Student: How does a binder grip a surface where lysines and arginines lie among hydrophobic side chains? It has to cover the greasy patches while accommodating the charges beside them. That is the problem posed by this site on an enoyl-CoA hydratase from unclassified Betaproteobacteria.

The target sequence: MSLIVEKRGAVGWIVLNQPQKRNAINDAMWRGIPEAMARFDADREVRCVAFRGAGTEAFASGADISEFAKIRAERAAVAHYDDLLDRVLHSIQGSPKPSVAMIYGFCMGGGLEIALACDLRYCGRSGQFGIPAAKLGLAYSIEGHKRLLETVGHARAREIMFLGRRYPAEEALAMGLVHKVLADENLQGFVEDVIKTLVENAPLSIANSKTQIEEYVKACGAADQARMQAAIERCAKSADYEEGRRAFMEKRKPRFTGS

The starting nanobody: QVQLQESGGGLVQAGGSLRLSCAASGTTVEDNDMGWYRQAPGKERELVASILPNGVTFYADSVKGRFTISRDNAKNTVYLQMNSLKPEDTAVYYCAVEDPRYWFLALGFYYWGQGTQVTVSS

Here is the predicted structure of the unmutated complex.
Amino acid sequence: MSLIVEKRGAVGWIVLNQPQKRNAINDAMWRGIPEAMARFDADREVRCVAFRGAGTEAFASGADISEFAKIRAERAAVAHYDDLLDRVLHSIQGSPKPSVAMIYGFCMGGGLEIALACDLRYCGRSGQFGIPAAKLGLAYSIEGHKRLLETVGHARAREIMFLGRRYPAEEALAMGLVHKVLADENLQGFVEDVIKTLVENAPLSIANSKTQIEEYVKACGAADQARMQAAIERCAKSADYEEGRRAFMEKRKPRFTGS
Amino acid sequence: QVQLQESGGGLVQAGGSLRLSCAASGTTVEDNDMGWYRQAPGKERELVASILPNGVTFYADSVKGRFTISRDNAKNTVYLQMNSLKPEDTAVYYCAVEDPRYWFLALGFYYWGQGTQVTVSS
Repeated sequence: MSLIVEKRGAVGWIVLNQPQKRNAINDAMWRGIPEAMARFDADREVRCVAFRGAGTEAFASGADISEFAKIRAERAAVAHYDDLLDRVLHSIQGSPKPSVAMIYGFCMGGGLEIALACDLRYCGRSGQFGIPAAKLGLAYSIEGHKRLLETVGHARAREIMFLGRRYPAEEALAMGLVHKVLADENLQGFVEDVIKTLVENAPLSIANSKTQIEEYVKACGAADQARMQAAIERCAKSADYEEGRRAFMEKRKPRFTGS
Repeated sequence: QVQLQESGGGLVQAGGSLRLSCAASGTTVEDNDMGWYRQAPGKERELVASILPNGVTFYADSVKGRFTISRDNAKNTVYLQMNSLKPEDTAVYYCAVEDPRYWFLALGFYYWGQGTQVTVSS
């Protein structure tokens, strides 16, 4: 199964499980996460939700390559993918329970968005982070930009989104993408100690803090949704969008023209 | 044109050691994600070890503590030191390079070597 959902004592584990594809996120995984969150939210014995990728090469590398090709070939699928992503992000952010991302290796694109939706992020020195939308000619989602901005501030968000760089763990720490970097062999033990603390602390106190923080973040400013959606549409309808797809399939550097 | 040439494979008794080498041309081992993969008969190709430009390494659980990936940037060569070999390590071993500018698409863009056979007798 591409998504493993397991209750382990007071902890609900969600494992992104396509290790042969660096845990790329397919449609079943996108649909399964809100269902898993709803299950754990309803279970009074579950005090904390934890996310990881299978193995130690990746948390998640982003969308599955077959899903990527499908989205670019079917314009209606762009709206569907954005809806799936939004439901995932909202299910994690809206949960009354604290969430922790345990990150080994690659954490990119949609995988990084899942990690950003979590309350806490810890990674090994193997951590590699980025959002390569600009390198692919992709219009990145409204909710994706919002959560990134909320986490790292606008200055770092601009660098991440405009350059499409890959950032190693220590740079990710410096820009605020993760709370702490550990040696890979120490990461699991550290995260287990964090989870133990979360499980032992008062659940309603944590839920109160999470709710208030999320409400303050939402109130930060009024964004013009129509203007943002128009920017997405211009990118999605562009020749550069198609060139990004062709260059990927042809294993060459894309030649973007701005049209 | 990227080319990778593996060497160092062979037959070895269980408990023994081998060192695989991968000489690269058309690319630099210092600037790219380099890896060793293996494929046993009837099985899918699997990651064994990889090394990133910043020196970060990844290992399959089955080889941790026994195998070490390293590189010599001056010789443009990547190595896999394989210690405490087991019959289960028997496979064709492939060197691979992934362009870090495009790795994020799950399957990556890999260039592969021709492979070198490693056979571990019991």

Tutor: We number each chain sequentially, without an antibody numbering scheme. The structures are computed rather than measured, as is every verdict on whether a substitution helps, hurts or leaves binding alone. Each design is compared with its parent, the best design up to that point.

Student: What does Asp33→Ser do in the nanobody's CDR1?

Tutor: Predicted binding is far weaker. Asp33 forms a salt bridge with the target's Arg166, and with serine there is no reliable binding pose. The charge pair probably helps anchor the nanobody, and a small neutral hydroxyl cannot replace it.

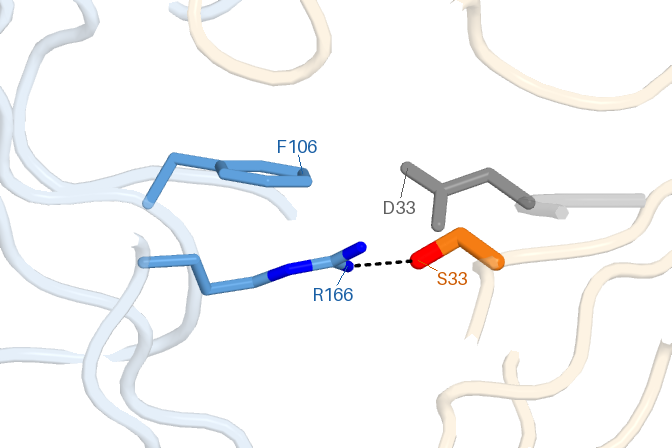
Asp33→Ser near the target's Phe106 and Arg166, with the old side chain gray, the new one orange and target residues blue. Here and below, any dashes link polar atoms that lie close in one sampled model; the discussion ignores those that don't recur across predictions.

Student: And Phe58→Met, in CDR2?

Tutor: This design is predicted to bind far worse. The ring lies against the target's Glu57, Gly105, Phe106 and Ser126, whereas the methionine version finds no convincing placement. In this parent, a flexible chain may be too little to steady that patch.

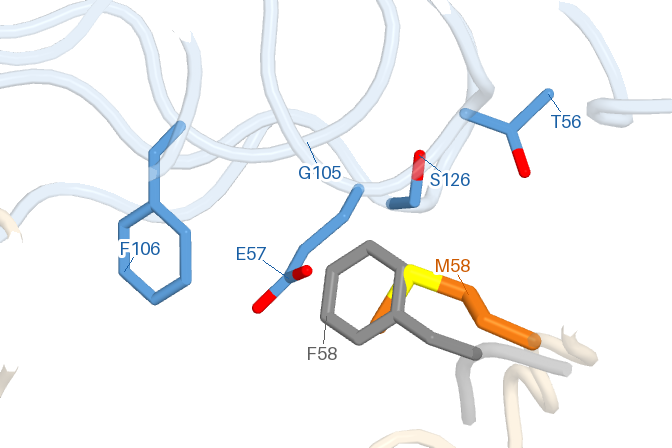
Phe58→Met with the target's Thr56, Glu57, Gly105, Phe106 and Ser126.

Student: What about Ala106→Met, in CDR3?

Tutor: Predicted binding is about the same. Alanine touches the target's Lys21, while methionine reaches Arg22, Ser61 and Phe106. The binder's Phe109 also loses the target's Phe248, so gains and losses may cancel. Alanine stays.

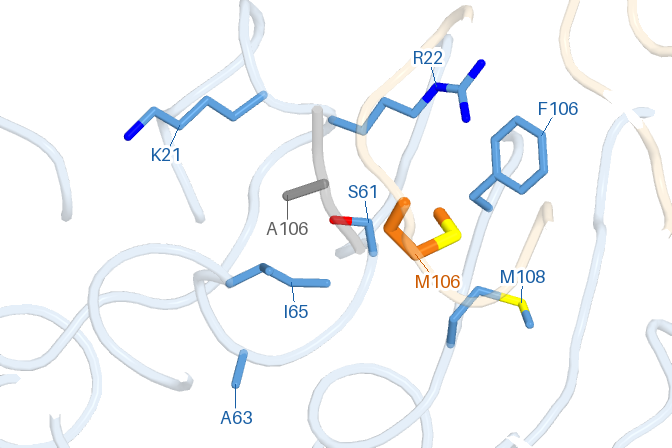
Ala106→Met with target residues including Lys21, Arg22, Ser61 and Phe106.

Student: Further along CDR3, how does Tyr110→Arg fare?

Tutor: It outperforms the parent in silico and is carried forward. The local contacts don't explain why: a hydrogen bond to the target's Arg22 gives way to two neighboring positive charges. The benefit may arise elsewhere, as the binder's Tyr102 gains the target's Lys253, and Phe109 trades Phe248 for Arg252 and Lys253.

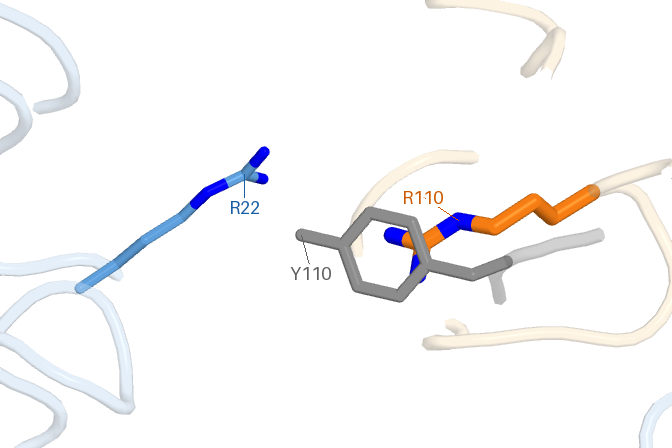
Tyr110→Arg beside the target's Arg22.

Student: Back in CDR2, what follows from Phe58→Gly?

Tutor: It is predicted to destabilize the complex severely. In this parent the ring covers the target's Thr56 along with its earlier partners. Glycine has no side chain to fill that space, which probably explains why no dependable pose emerges.

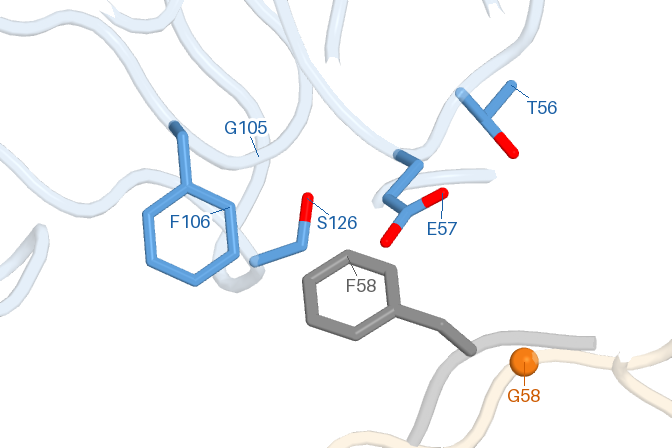
Phe58→Gly with the target's Thr56, Glu57, Gly105, Phe106 and Ser126.

Student: How about Gly108→Tyr, in CDR3?

Tutor: The design performs on a par with its parent in silico. Glycine only grazes the target's Lys251, while tyrosine rests against Ile65, Phe248 and Lys251, and the binder's Trp103 picks up Gly130. There is room for a ring, but the extra contact brings no clear gain, so glycine remains.

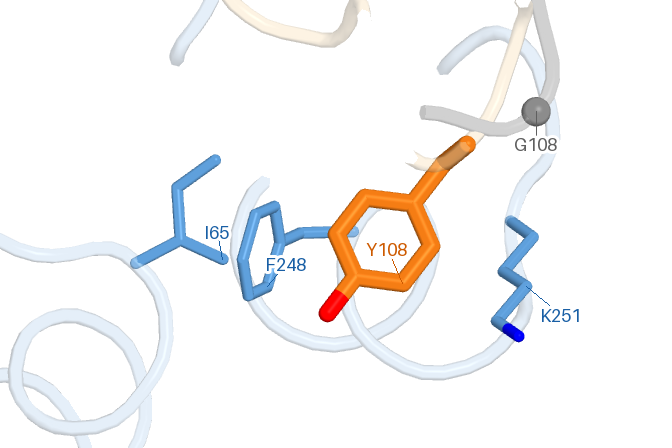
Gly108→Tyr near the target's Ile65, Phe248 and Lys251, with the old binder laid onto the new pose.

Student: What happens with Asp33→Trp?

Tutor: It underperforms by a wide margin in silico. The salt bridge to the target's Arg166 is gone, and the nanobody has no credible pose. Since small and large neutral residues both do poorly, the missing charge is the likeliest cause.

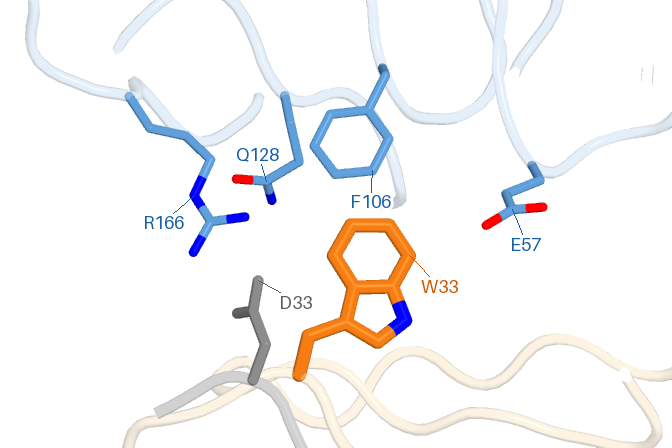
Asp33→Trp with the target's Glu57, Phe106, Gln128 and Arg166.

Student: And Arg101→Tyr, in CDR3?

Tutor: This is predicted to stabilize the complex, and it becomes the parent. Arginine merely brushes the target's Lys135. Tyrosine hydrogen-bonds to that residue's backbone and lies against Lys135, Lys253 and Pro254. A neutral ring plausibly suits the lysines' hydrocarbon stems better than another positive charge does.

The pose also shifts. The binder's Tyr102 leaves Lys253 for Leu136 and Phe248 and bonds to the backbone of Arg252, while Phe109 releases Arg252 and Lys253. The gain may reflect this whole rearrangement.

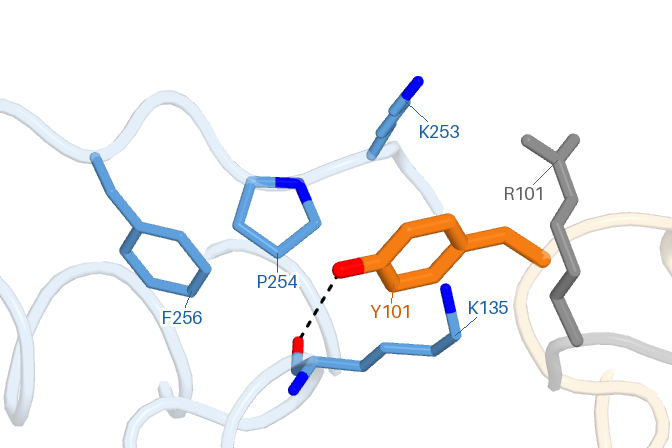
Arg101→Tyr near the target's Lys135, Lys253, Pro254 and Phe256, with the old binder laid onto the new pose.

Student: What does Leu107→Asp do in the same loop?

Tutor: It leaves predicted binding essentially unchanged. Leucine leans on the target's Lys21. Aspartate instead hydrogen-bonds to Ser66 but sits near the similarly charged Asp64, and those effects may offset each other. Leucine is retained.

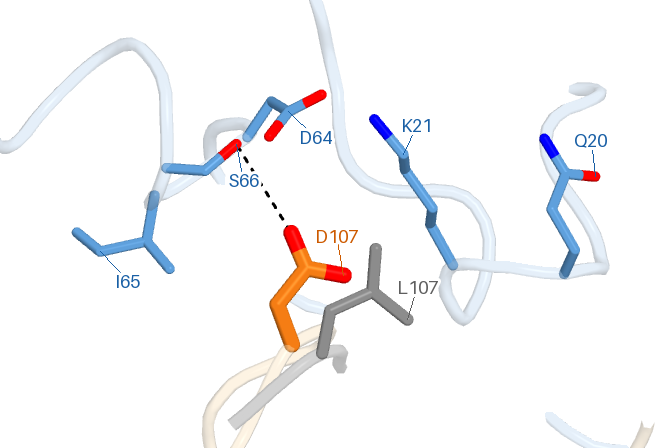
Leu107→Asp with target residues including Lys21, Asp64 and Ser66.

Student: What about Glu98→Ala, near the start of CDR3?

Tutor: It is predicted to bind better, so alanine is carried forward. Glutamate forms a salt bridge with the target's Arg22, and alanine makes no lasting target contact. However, the backbone of the binder's Leu105 now bonds to Arg22, and Arg110 settles against the target's Lys251 and bonds to its backbone. Leu107 loses Lys21, and Phe109 loses Phe248 and Lys251. Giving up the salt bridge may let the loop seat itself more favorably.

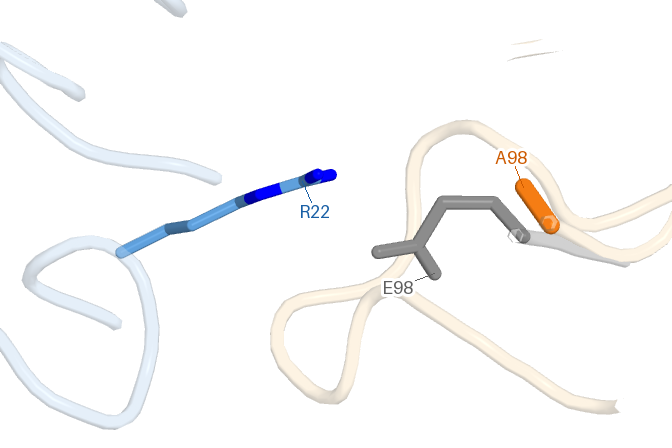
Glu98→Ala beside the target's Arg22.

Student: How does Trp103→Asp turn out, in the middle of the loop?

Tutor: Predicted binding is weaker. Tryptophan lies against the target's Phe106, Met108 and Arg166, with a backbone hydrogen bond to Arg22. Aspartate offers only a backbone hydrogen bond to Arg166, though the binder's Ala106 gains contact with Arg22. This patch appears to need a broad nonpolar surface more than another negative charge.

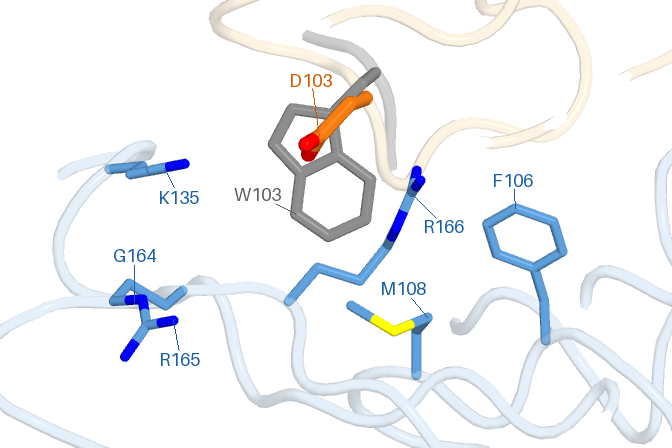
Trp103→Asp with target residues including Phe106, Met108 and Arg166.

Student: And nearby, Leu105→Tyr?

Tutor: The design underperforms in silico. Leucine touches the target's Ile65 and Phe248 and bonds through its backbone to Arg22. Tyrosine keeps all that and adds Leu136, but the binder's Phe104 loses the target's Lys135. Perhaps the larger ring disturbs the surrounding fit.

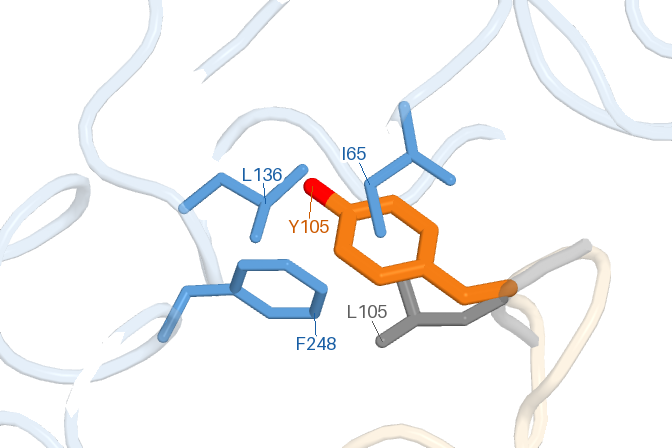
Leu105→Tyr with the target's Ile65, Leu136 and Phe248.

Student: What about Leu105→Phe, without the hydroxyl?

Tutor: It too is predicted to bind worse. Phenylalanine touches the same three hydrophobic residues as tyrosine, and the backbone bond to the target's Arg22 disappears. Because both rings fall short, their shared bulk or shape is a likelier problem than the hydroxyl. Leucine stays.

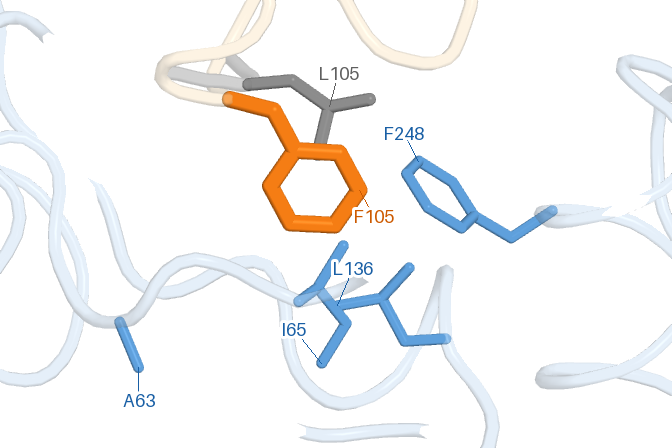
Leu105→Phe with the target's Ala63, Ile65, Leu136 and Phe248.

Student: What comes of Phe109→Tyr?

Tutor: Predicted binding holds steady. Either ring only skims the target's Arg22, so the added hydroxyl seems to have little to engage. The parent keeps phenylalanine.

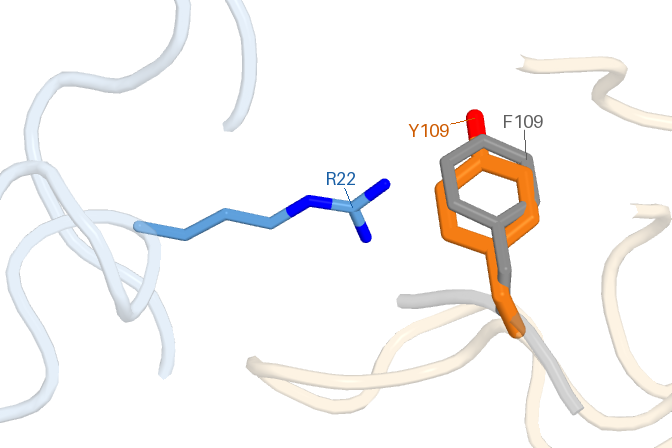
Phe109→Tyr beside the target's Arg22.

Student: How does Phe58→Met fare in the current parent?

Tutor: This time it is predicted to bind about as well as the parent. Methionine keeps the target's Glu57, Gly105, Phe106 and Ser126, missing only Thr56. The binder's framework Leu47 gains Glu57, while Leu52 loses Phe106. The remodelled CDR3 may now hold the pose well enough to tolerate a substitution that was very costly before. Phenylalanine stays.

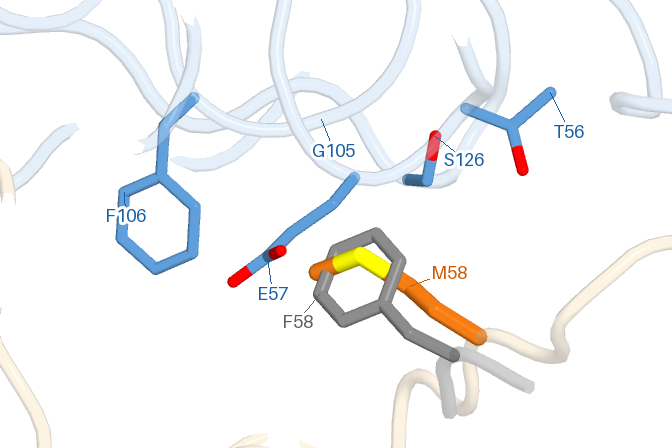
Phe58→Met in the current parent, with the target's Thr56, Glu57, Gly105, Phe106 and Ser126.

Student: And Tyr101→His?

Tutor: That is predicted to destabilize the complex. Histidine keeps the hydrogen bond to the backbone of the target's Lys135 and still touches Lys135, Lys253 and Pro254, so the contacts don't account for the loss. Its smaller, more polar ring may cover them less effectively.

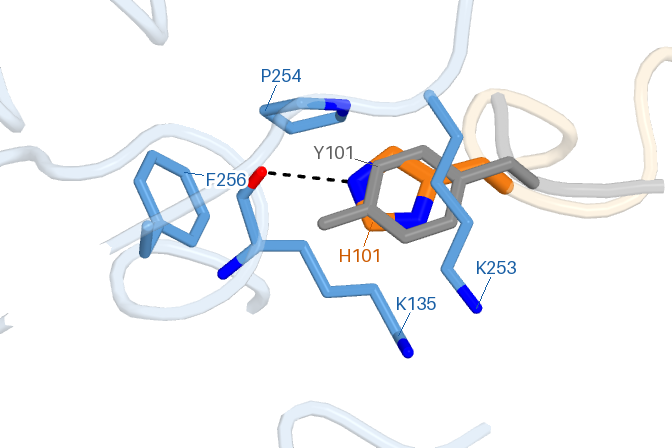
Tyr101→His with the target's Lys135, Lys253, Pro254 and Phe256.

Student: Which design comes out best overall?

Tutor: The one combining Tyr110→Arg, Arg101→Tyr and Glu98→Ala. It is predicted to bind far better than the starting nanobody, with a confidently modelled interface.

Its sequence: QVQLQESGGGLVQAGGSLRLSCAASGTTVEDNDMGWYRQAPGKERELVASILPNGVTFYADSVKGRFTISRDNAKNTVYLQMNSLKPEDTAVYYCAVADPYYWFLALGFRYWGQGTQVTVSS

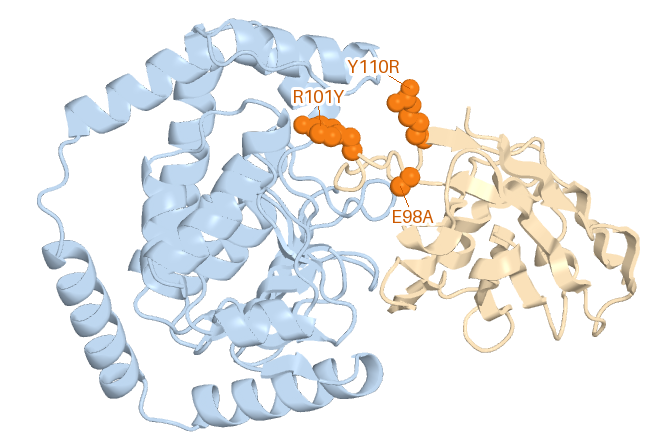
The whole final complex, with the target pale blue, the binder pale orange and side chains that differ from the start as orange spheres.

Student: So what does this target want from a binder?

Tutor: The predictions favor a negative charge at binder position 33, facing the target's Arg166, and a substantial hydrophobic side chain at 58, with phenylalanine the most dependable. In CDR3 they favor tyrosine at 101 among the target's lysines, tryptophan at 103 over Phe106 and Met108, and leucine at 105 against Ile65 and Phe248. Alanine at 98 and arginine at 110 accompany a loop that hydrogen-bonds to the target's Arg22 and the backbone of Lys251. The binder's Tyr102 and Phe104 add aromatic contact around the target's Leu136, although neither is varied here.

Positions 106 to 109 each tolerate the one substitution tried, without benefit. The predictions argue against losing the charge at 33, stripping the side chain from 58, or placing histidine at 101, aspartate at 103 or an aromatic ring at 105. They also caution against assuming that every salt bridge or added contact helps.